# Pairing a strand and packing a helix against a MaoC-like domain

This site on a MaoC-like domain-containing protein from Actinomycetota poses two chemical problems at once. A strand edge offers backbone groups for hydrogen bonding, while the neighbouring helices mix oily surface with polar and charged side chains. A 65-residue minibinder has to accommodate both. All structures here are computed, and each verdict rests on a predicted interface score rather than a measured affinity.

Target sequence: MNLRNLNVGDELTLLQYRVRRSDLIMYAGASNDFNPIHYSDRVAQSVGLPGVIAHGMHTMGAAARIVTDHLDSNSFVSQYSTKFSQPLVVPDNNEGVIVTVQAKVTAKEPESIFIAIETTCAEQKVLSQTKLTVTFK

Starting binder: GRYVKLDLSKVQNMTIKELRKGRAKEQKKLDKLRAKGEDDSEEEEEVLIEAFEYEFALFDRLFRQ

The predicted pose of the binder on its target:
């Protein structure tokens, strides 16, 4: 897929990815974000969450792959905005959860495209009002 | 939930080492603001957004492959 050739209304190839508790452990190490709501059900529940949740920035980063998997040396993500909506609860099991990402081009300028992204898990929005701009060099 | 808007232009050419250093610098600023009771201030939000810009770039380099 060549991002420069997309037009307003075009849909990007659907992305689905899996999130397991081990992914959250790896991300905690990489980001240095060790808030225990990301690894302890007891602590997560003590603050009103159903259980351990993914880092919001892990979800934002992983969802962006619907676009970033198609970048080349002449393109980059210049802007990326979202509202963190439903927390992504990740159960203590081998299956984890599956996140579904959908994206559509909403506007086009000479050296940019604007993309709206929908990120859901179990048909609930985990990110909302999600917009991403690709800039072409 | 929190709304974030990231400007990723400056992080495009940064190395992993530079990104980690930048993220750590912003975390120190956050710690100082929070110690002064300035949680949820406009200044805290600006620092947090910059920290997220570094964190996004780190994710992109470390986990996309």
């Amino acid at each position: 897929m060549n991002l420069r050739n997309l037009n307003v209304g075009d849909e990007l190839t659907l992305l689905q990815y899996r999130v397991r508790r081990s992914d959250l452990i790896m991300y905690a190490g990489a980001s240095n974000d060790f808030n225990p709501i990301h690894y302890s059900d007891r602590v997560a529940q003590s603050v009103g969450l159903p259980g351990v949740i993914a880092h919001g920035m892990h979800t934002m980063g992983a969802a962006a792959r619907i676009v970033t998997d198609h970048l080349d040396s002449n393109s980059f993500v210049s802007q990326y905005s979202t509202k963190f909506s439903q927390p992504l609860v990740v159960p203590d099991n081998n299956e984890g959860v599956i996140v579904t990402v959908q994206a559509k081009v909403t506007a086009k300028e000479p050296e940019s495209i604007f993309i709206a992204i929908e990120t859901t898990c179990a048909e609930q929005k985990v990110l909302s009002q999600t917009k991403l701009t690709v800039t072409f060099k | 939930g929190r709304y974030v808007k990231l400007d990723l232009s400056k992080v495009q050419n940064m190395t992993i080492k530079e990104l980690r250093k930048g993220r750590a610098k912003e975390q120190k600023k956050l710690d100082k603001l929070r110690a002064k009771g300035e949680d949820d201030s406009e200044e805290e939000e600006e620092v947090l957004i910059e920290a997220f810009e570094y964190e996004f770039a780190l994710f992109d380099r470390l986990f996309r492959q």

The binder pairs its strand with the target's and lays its second helix across the helical patch. Each design is built on the running best and compared with it.

## The helical face and the strand edge

The first design is Gln12His + Arg23His + Phe63Glu. Gln12 contacts target Phe76 and hydrogen-bonds to the target's Val77 backbone, Arg23 grazes target Ser31, and Phe63 covers target Met26, Tyr27 and Ala30. It scores above the start and becomes the running best. His12 keeps Phe76, His23 settles against Ser31, and binder Asp60 gains a hydrogen bond to target Thr68. Glu63 gives up the nonpolar contacts and brushes target Arg65, perhaps a favorable charge pairing, though no mutation is isolated.

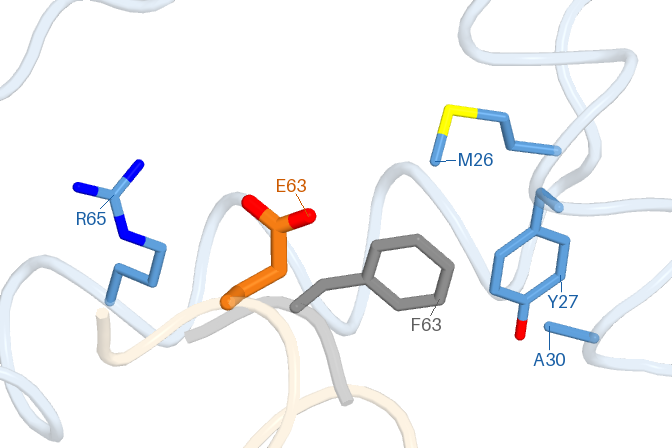
Phe63Glu near target Met26, Tyr27, Ala30 and Arg65, with the old side chain gray, the new one orange and target residues blue. These views use one predicted model apiece and draw its polar contacts as dashes; the description keeps to bonds found in a majority of the models.

His12Met + Glu55Tyr replaces the histidine on target Phe76 and a glutamate that hydrogen-bonds to target Tyr27 and lies against it and Ser31. Predicted affinity falls sharply. Met12 still reaches Phe76, but Tyr55 finds no stable partner, making the lost glutamate contacts the likelier cause.

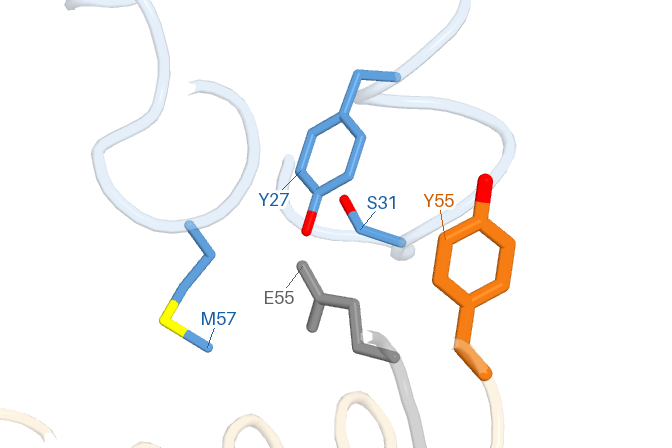
Glu55Tyr with target Tyr27, Ser31 and Met57.

In Tyr3Phe + Leu6Arg, the old tyrosine lies along target Ser81, Thr82 and Lys83, hydrogen-bonding to the serine, and the leucine rests on target Met60. The design is far inferior by the score. Phe3 loses the hydrogen bond but keeps the packing. Arg6 retains backbone pairing with target Tyr80 yet leaves Met60, probably because a charged group suits that oily surface poorly.

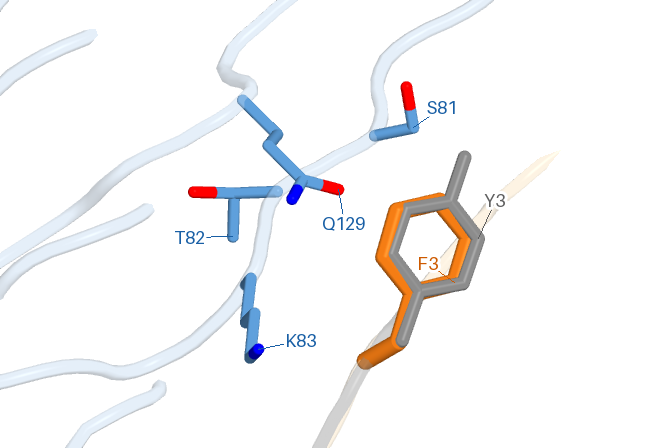
Tyr3Phe with target Ser81, Thr82, Lys83 and Gln129.

## Along the binder's second helix

Glu55Asp + Phe59Tyr + Arg64Leu alters the glutamate at target Tyr27, a ring nestled among target Tyr27, His58, Gly61 and Ala62, and an arginine that contacts target Thr68 and hydrogen-bonds to its backbone. The predicted effect is strongly negative. All three positions lose their grip, and Tyr59 makes no lasting contact. Its hydroxyl may not fit the phenylalanine's niche, though the other mutations could contribute.

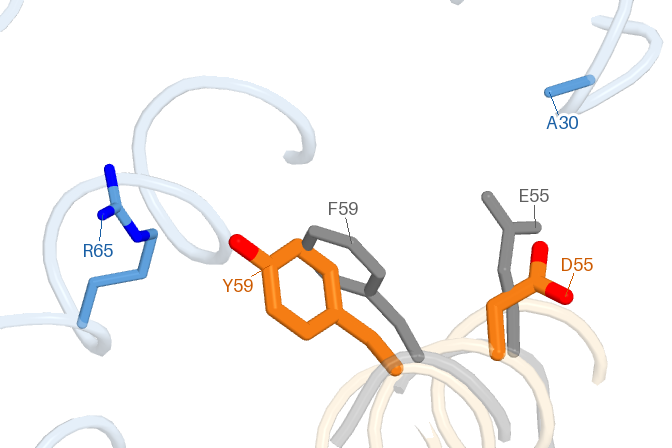
Phe59Tyr and Glu55Asp near target Ala30 and Arg65, with the old binder laid onto the new pose.

Lys5Glu + Glu55Phe changes a lysine on target Ser81 and, again, the hydrogen-bond partner of target Tyr27. It scores far below the running best. Glu5 keeps Ser81, and Phe55 lies against target Tyr27 and Ala30 but cannot form the bond. Packing alone seems a poor substitute here.

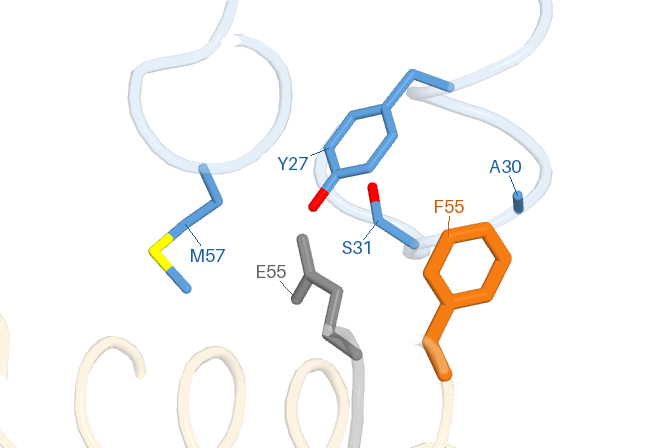
Glu55Phe with target Tyr27, Ala30, Ser31 and Met57.

Next comes Phe52Ala + Asp60Gly + Arg64Gln, where Phe52 touches target Met57 and the other two hydrogen-bond to target Thr68. This is predicted to impair binding. Ala52 still meets Met57 and Gln64 keeps the bond, but Gln64 no longer packs there and Gly60 loses contact. Smaller side chains probably bury less surface, and glycine may loosen the helix.

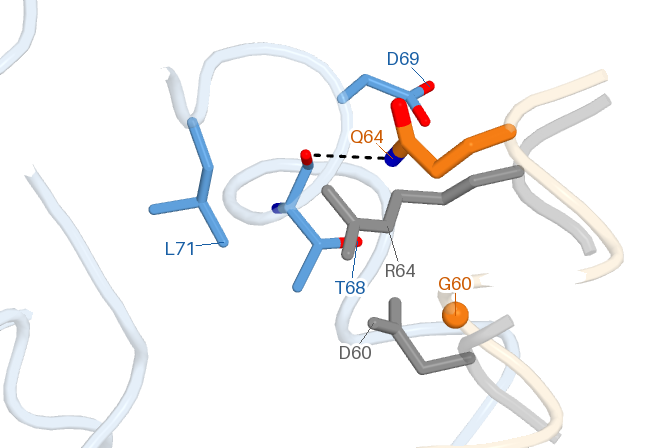
Arg64Gln and Asp60Gly with target Thr68, Asp69 and Leu71.

## The loops and the ends of the binder

Leu8Glu + His23Phe + Glu63Asp replaces a leucine on target Val77 and Ser78, the histidine on target Ser31 and the glutamate near target Arg65. Predicted affinity falls steeply. Glu8 keeps its backbone bond to Ser78 but abandons Val77, Phe23 only skims the surface, and Asp63 loses contact. Putting a charge where leucine meets valine is one plausible cost.

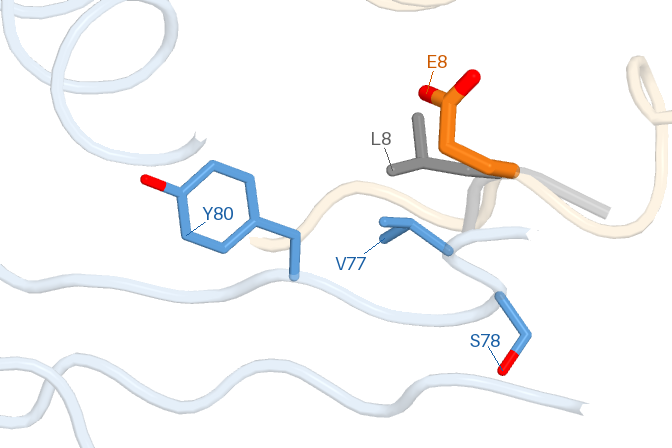
Leu8Glu with target Val77, Ser78 and Tyr80.

Arg2Met + Arg64His exchanges two arginines, one paired through its backbone with target Phe84 and the other bound at target Thr68. The design is superior by the score and becomes the running best. Met2 preserves the pairing. His64 stays on Thr68 and trades the backbone hydrogen bond for one to target Asp69, while binder Asp60 loses its bond to Thr68. The new partner may explain the gain, but Met2 could share the credit.

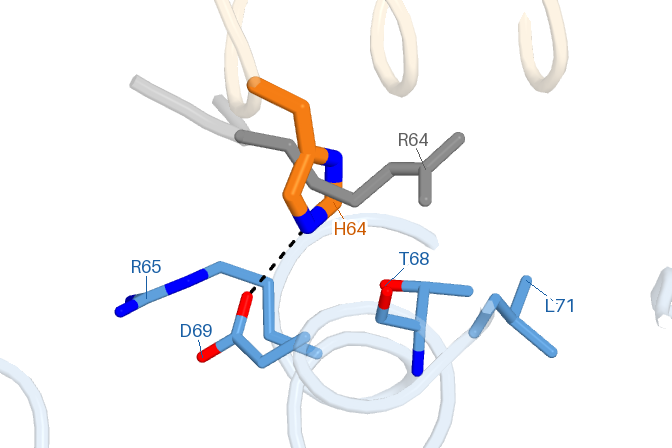
Arg64His with target Arg65, Thr68, Asp69 and Leu71.

Met2Ile + Tyr3Glu + Glu63Gln varies the residue paired with target Phe84, the tyrosine along target Ser81 to Lys83, and a glutamate that now rests on target Arg65. The score is essentially unchanged, so the running best stays. Ile2 keeps the pairing, Glu3 makes only glancing contact, and Gln63 holds Arg65 while hydrogen-bonding to the target's Gly61 backbone. Either the tyrosine matters little, or gains such as binder Asp60's restored bond offset its loss.

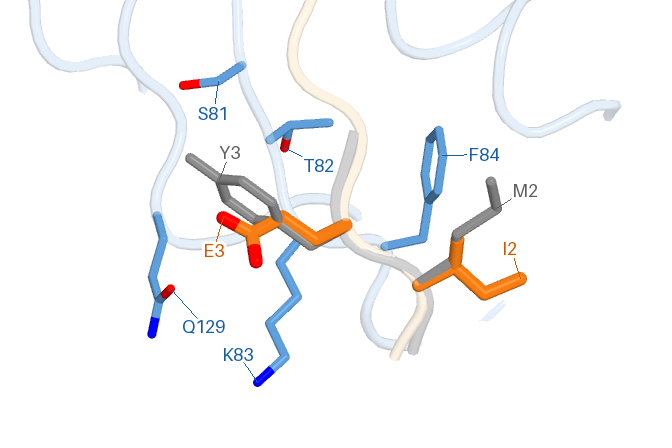
Tyr3Glu and Met2Ile with target Ser81, Thr82, Lys83, Phe84 and Gln129.

## Where strand meets helix

Tyr3Leu + Lys5Asn + Phe56Leu changes two residues lying on target Ser81 and a ring that spans target Gly61, Ala64 and Tyr80. The predicted effect is negative. Leu3 retains only target Lys83, Asn5 keeps Ser81, and Leu56 shifts to target Met57 and Tyr80. A flat ring probably covers the small glycine and alanine better.

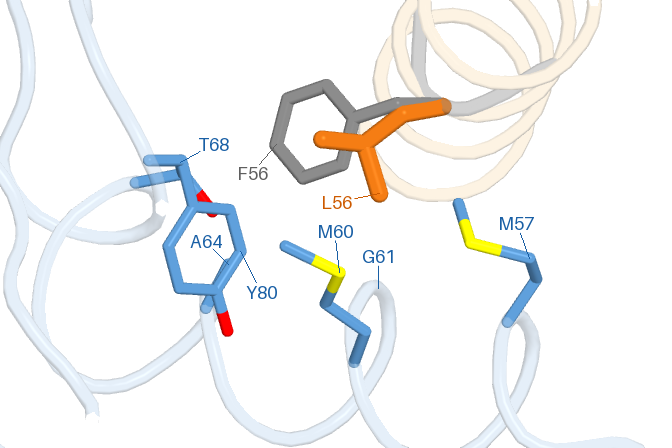
Phe56Leu with target Met57, Met60, Gly61, Ala64, Thr68 and Tyr80.

Gly1Gln + Glu55Val + Phe56Trp alters that same ring, a terminal glycine grazing target Lys83 and Phe84, and the glutamate on target Tyr27, Ser31 and Met57. It scores below the running best. Gln1 stays peripheral, and Val55 loses the hydrogen bond and Met57. Trp56 reaches target Thr68, Val77 and Tyr80 but leaves Gly61 and Ala64, suggesting it is too large for the original seat.

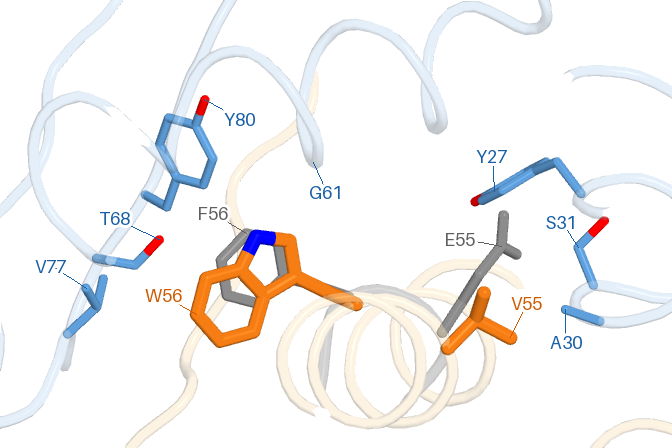
Phe56Trp and Glu55Val with target Tyr27, Ala30, Ser31, Gly61, Thr68, Val77 and Tyr80.

In Leu6Tyr + Phe52Met + Glu55Asp, the old residues contact target Met60, Met57 and Tyr27, respectively. Predicted affinity falls. Tyr6 touches both methionines and Met52 keeps Met57, but Asp55 retains only target Ser31. Aspartate appears too short to reach Tyr27.

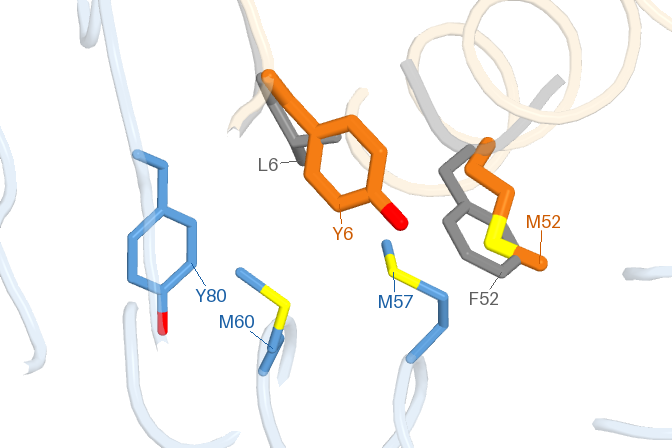
Leu6Tyr and Phe52Met with target Met57, Met60 and Tyr80.

## The rim and the helical patch

Met2Tyr + Glu63Gln revisits the partners of target Phe84 and Arg65. It scores about level with the running best and is not kept. Tyr2 adds packing on Phe84, and Gln63 again bonds to target Gly61. Both positions seem tolerant, and a charge at binder position 63 looks unnecessary.

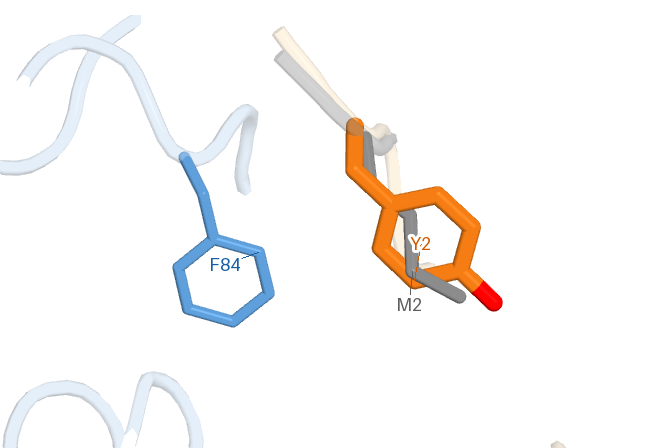
Met2Tyr with target Phe84.

Asp7Lys + Ser9Asn changes residues that only brush target Ser78 and, for Ser9, Phe76. The predicted effect is neutral, and the running best stands. Contacts remain just as faint, which probably explains why even a charge reversal is tolerated.

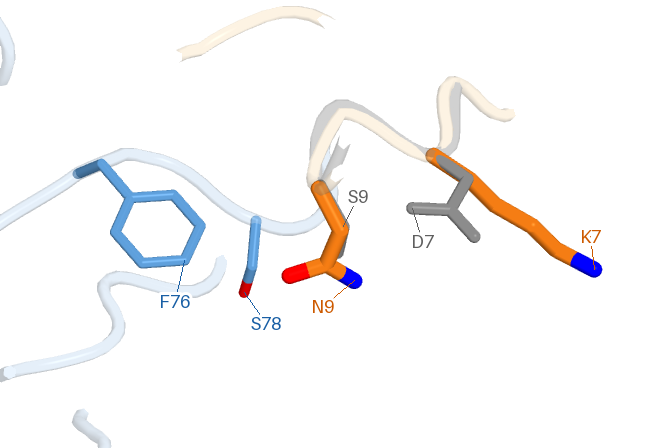
Ser9Asn and Asp7Lys with target Phe76 and Ser78.

Lys25Arg + Asp60Tyr replaces a lysine with no regular target contact and an aspartate just touching target Thr68. The design is predicted to impair binding greatly. Arg25 stays clear, while Tyr60 lands on target Thr68 and Leu71. Binder His23, Glu55 and Phe56 lose contacts with target Ser31, Met57 and Gly61, respectively, so the bulky ring may be shifting the helix.

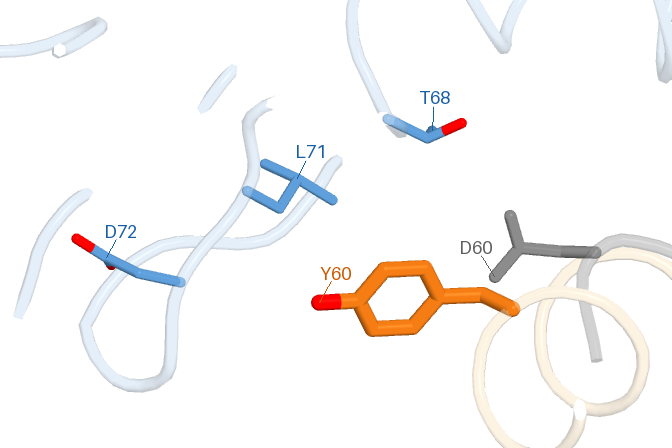
Asp60Tyr with target Thr68, Leu71 and Asp72.

Phe59Leu + Glu63Asp shrinks the ring among target Tyr27, His58, Gly61 and Ala62 and shortens the acid on target Arg65. It is inferior by the score. Asp63 keeps Arg65, but Leu59 misses Ala62, and binder Glu55 stops packing on target Tyr27 and Met57. Leucine likely underfills the niche.

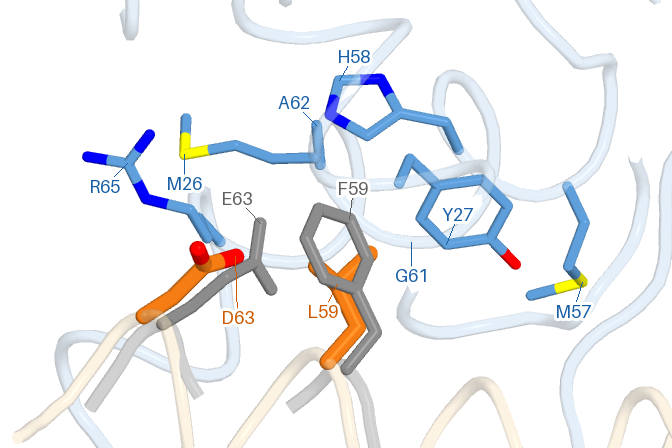
Phe59Leu and Glu63Asp with target Met26, Tyr27, Met57, His58, Gly61, Ala62 and Arg65.

## What the target asks of a binder

The best design carries Arg2Met + Gln12His + Arg23His + Phe63Glu + Arg64His. It scores far above the start, with a confidently predicted interface.

Final binder: GMYVKLDLSKVHNMTIKELRKGHAKEQKKLDKLRAKGEDDSEEEEEVLIEAFEYEFALFDRLEHQ

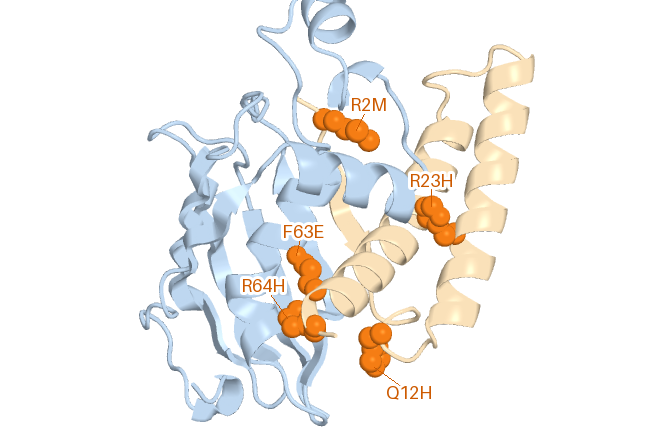
The whole final complex, with the target pale blue, the binder pale orange and side chains that differ from the start as orange spheres.

Because mutations come in groups, preferences at single positions are inferences. The predictions favor backbone pairing from binder positions 2, 4, 6 and 8 to target Phe84, Thr82, Tyr80 and Ser78. Nonpolar Val4 and Leu6 cover target Met60, and Leu8 covers target Val77.

On the second helix, they favor phenylalanines at 56 and 59 around target Gly61, with Phe52 on target Met57. Glu55 supplies the reach and polarity to bond with target Tyr27, and every design replacing it scores lower. Glutamate or glutamine at 63 suits target Arg65, and His64 suits target Thr68 and Asp69. His12 and His23 accompany a gain, though their own contributions are unresolved.

Binder positions 2, 7 and 9 appear flexible. The predictions argue against charges at 6 and 8, resized rings at 56 and 59, glycine or tyrosine at 60, and aspartate at 55 or 63.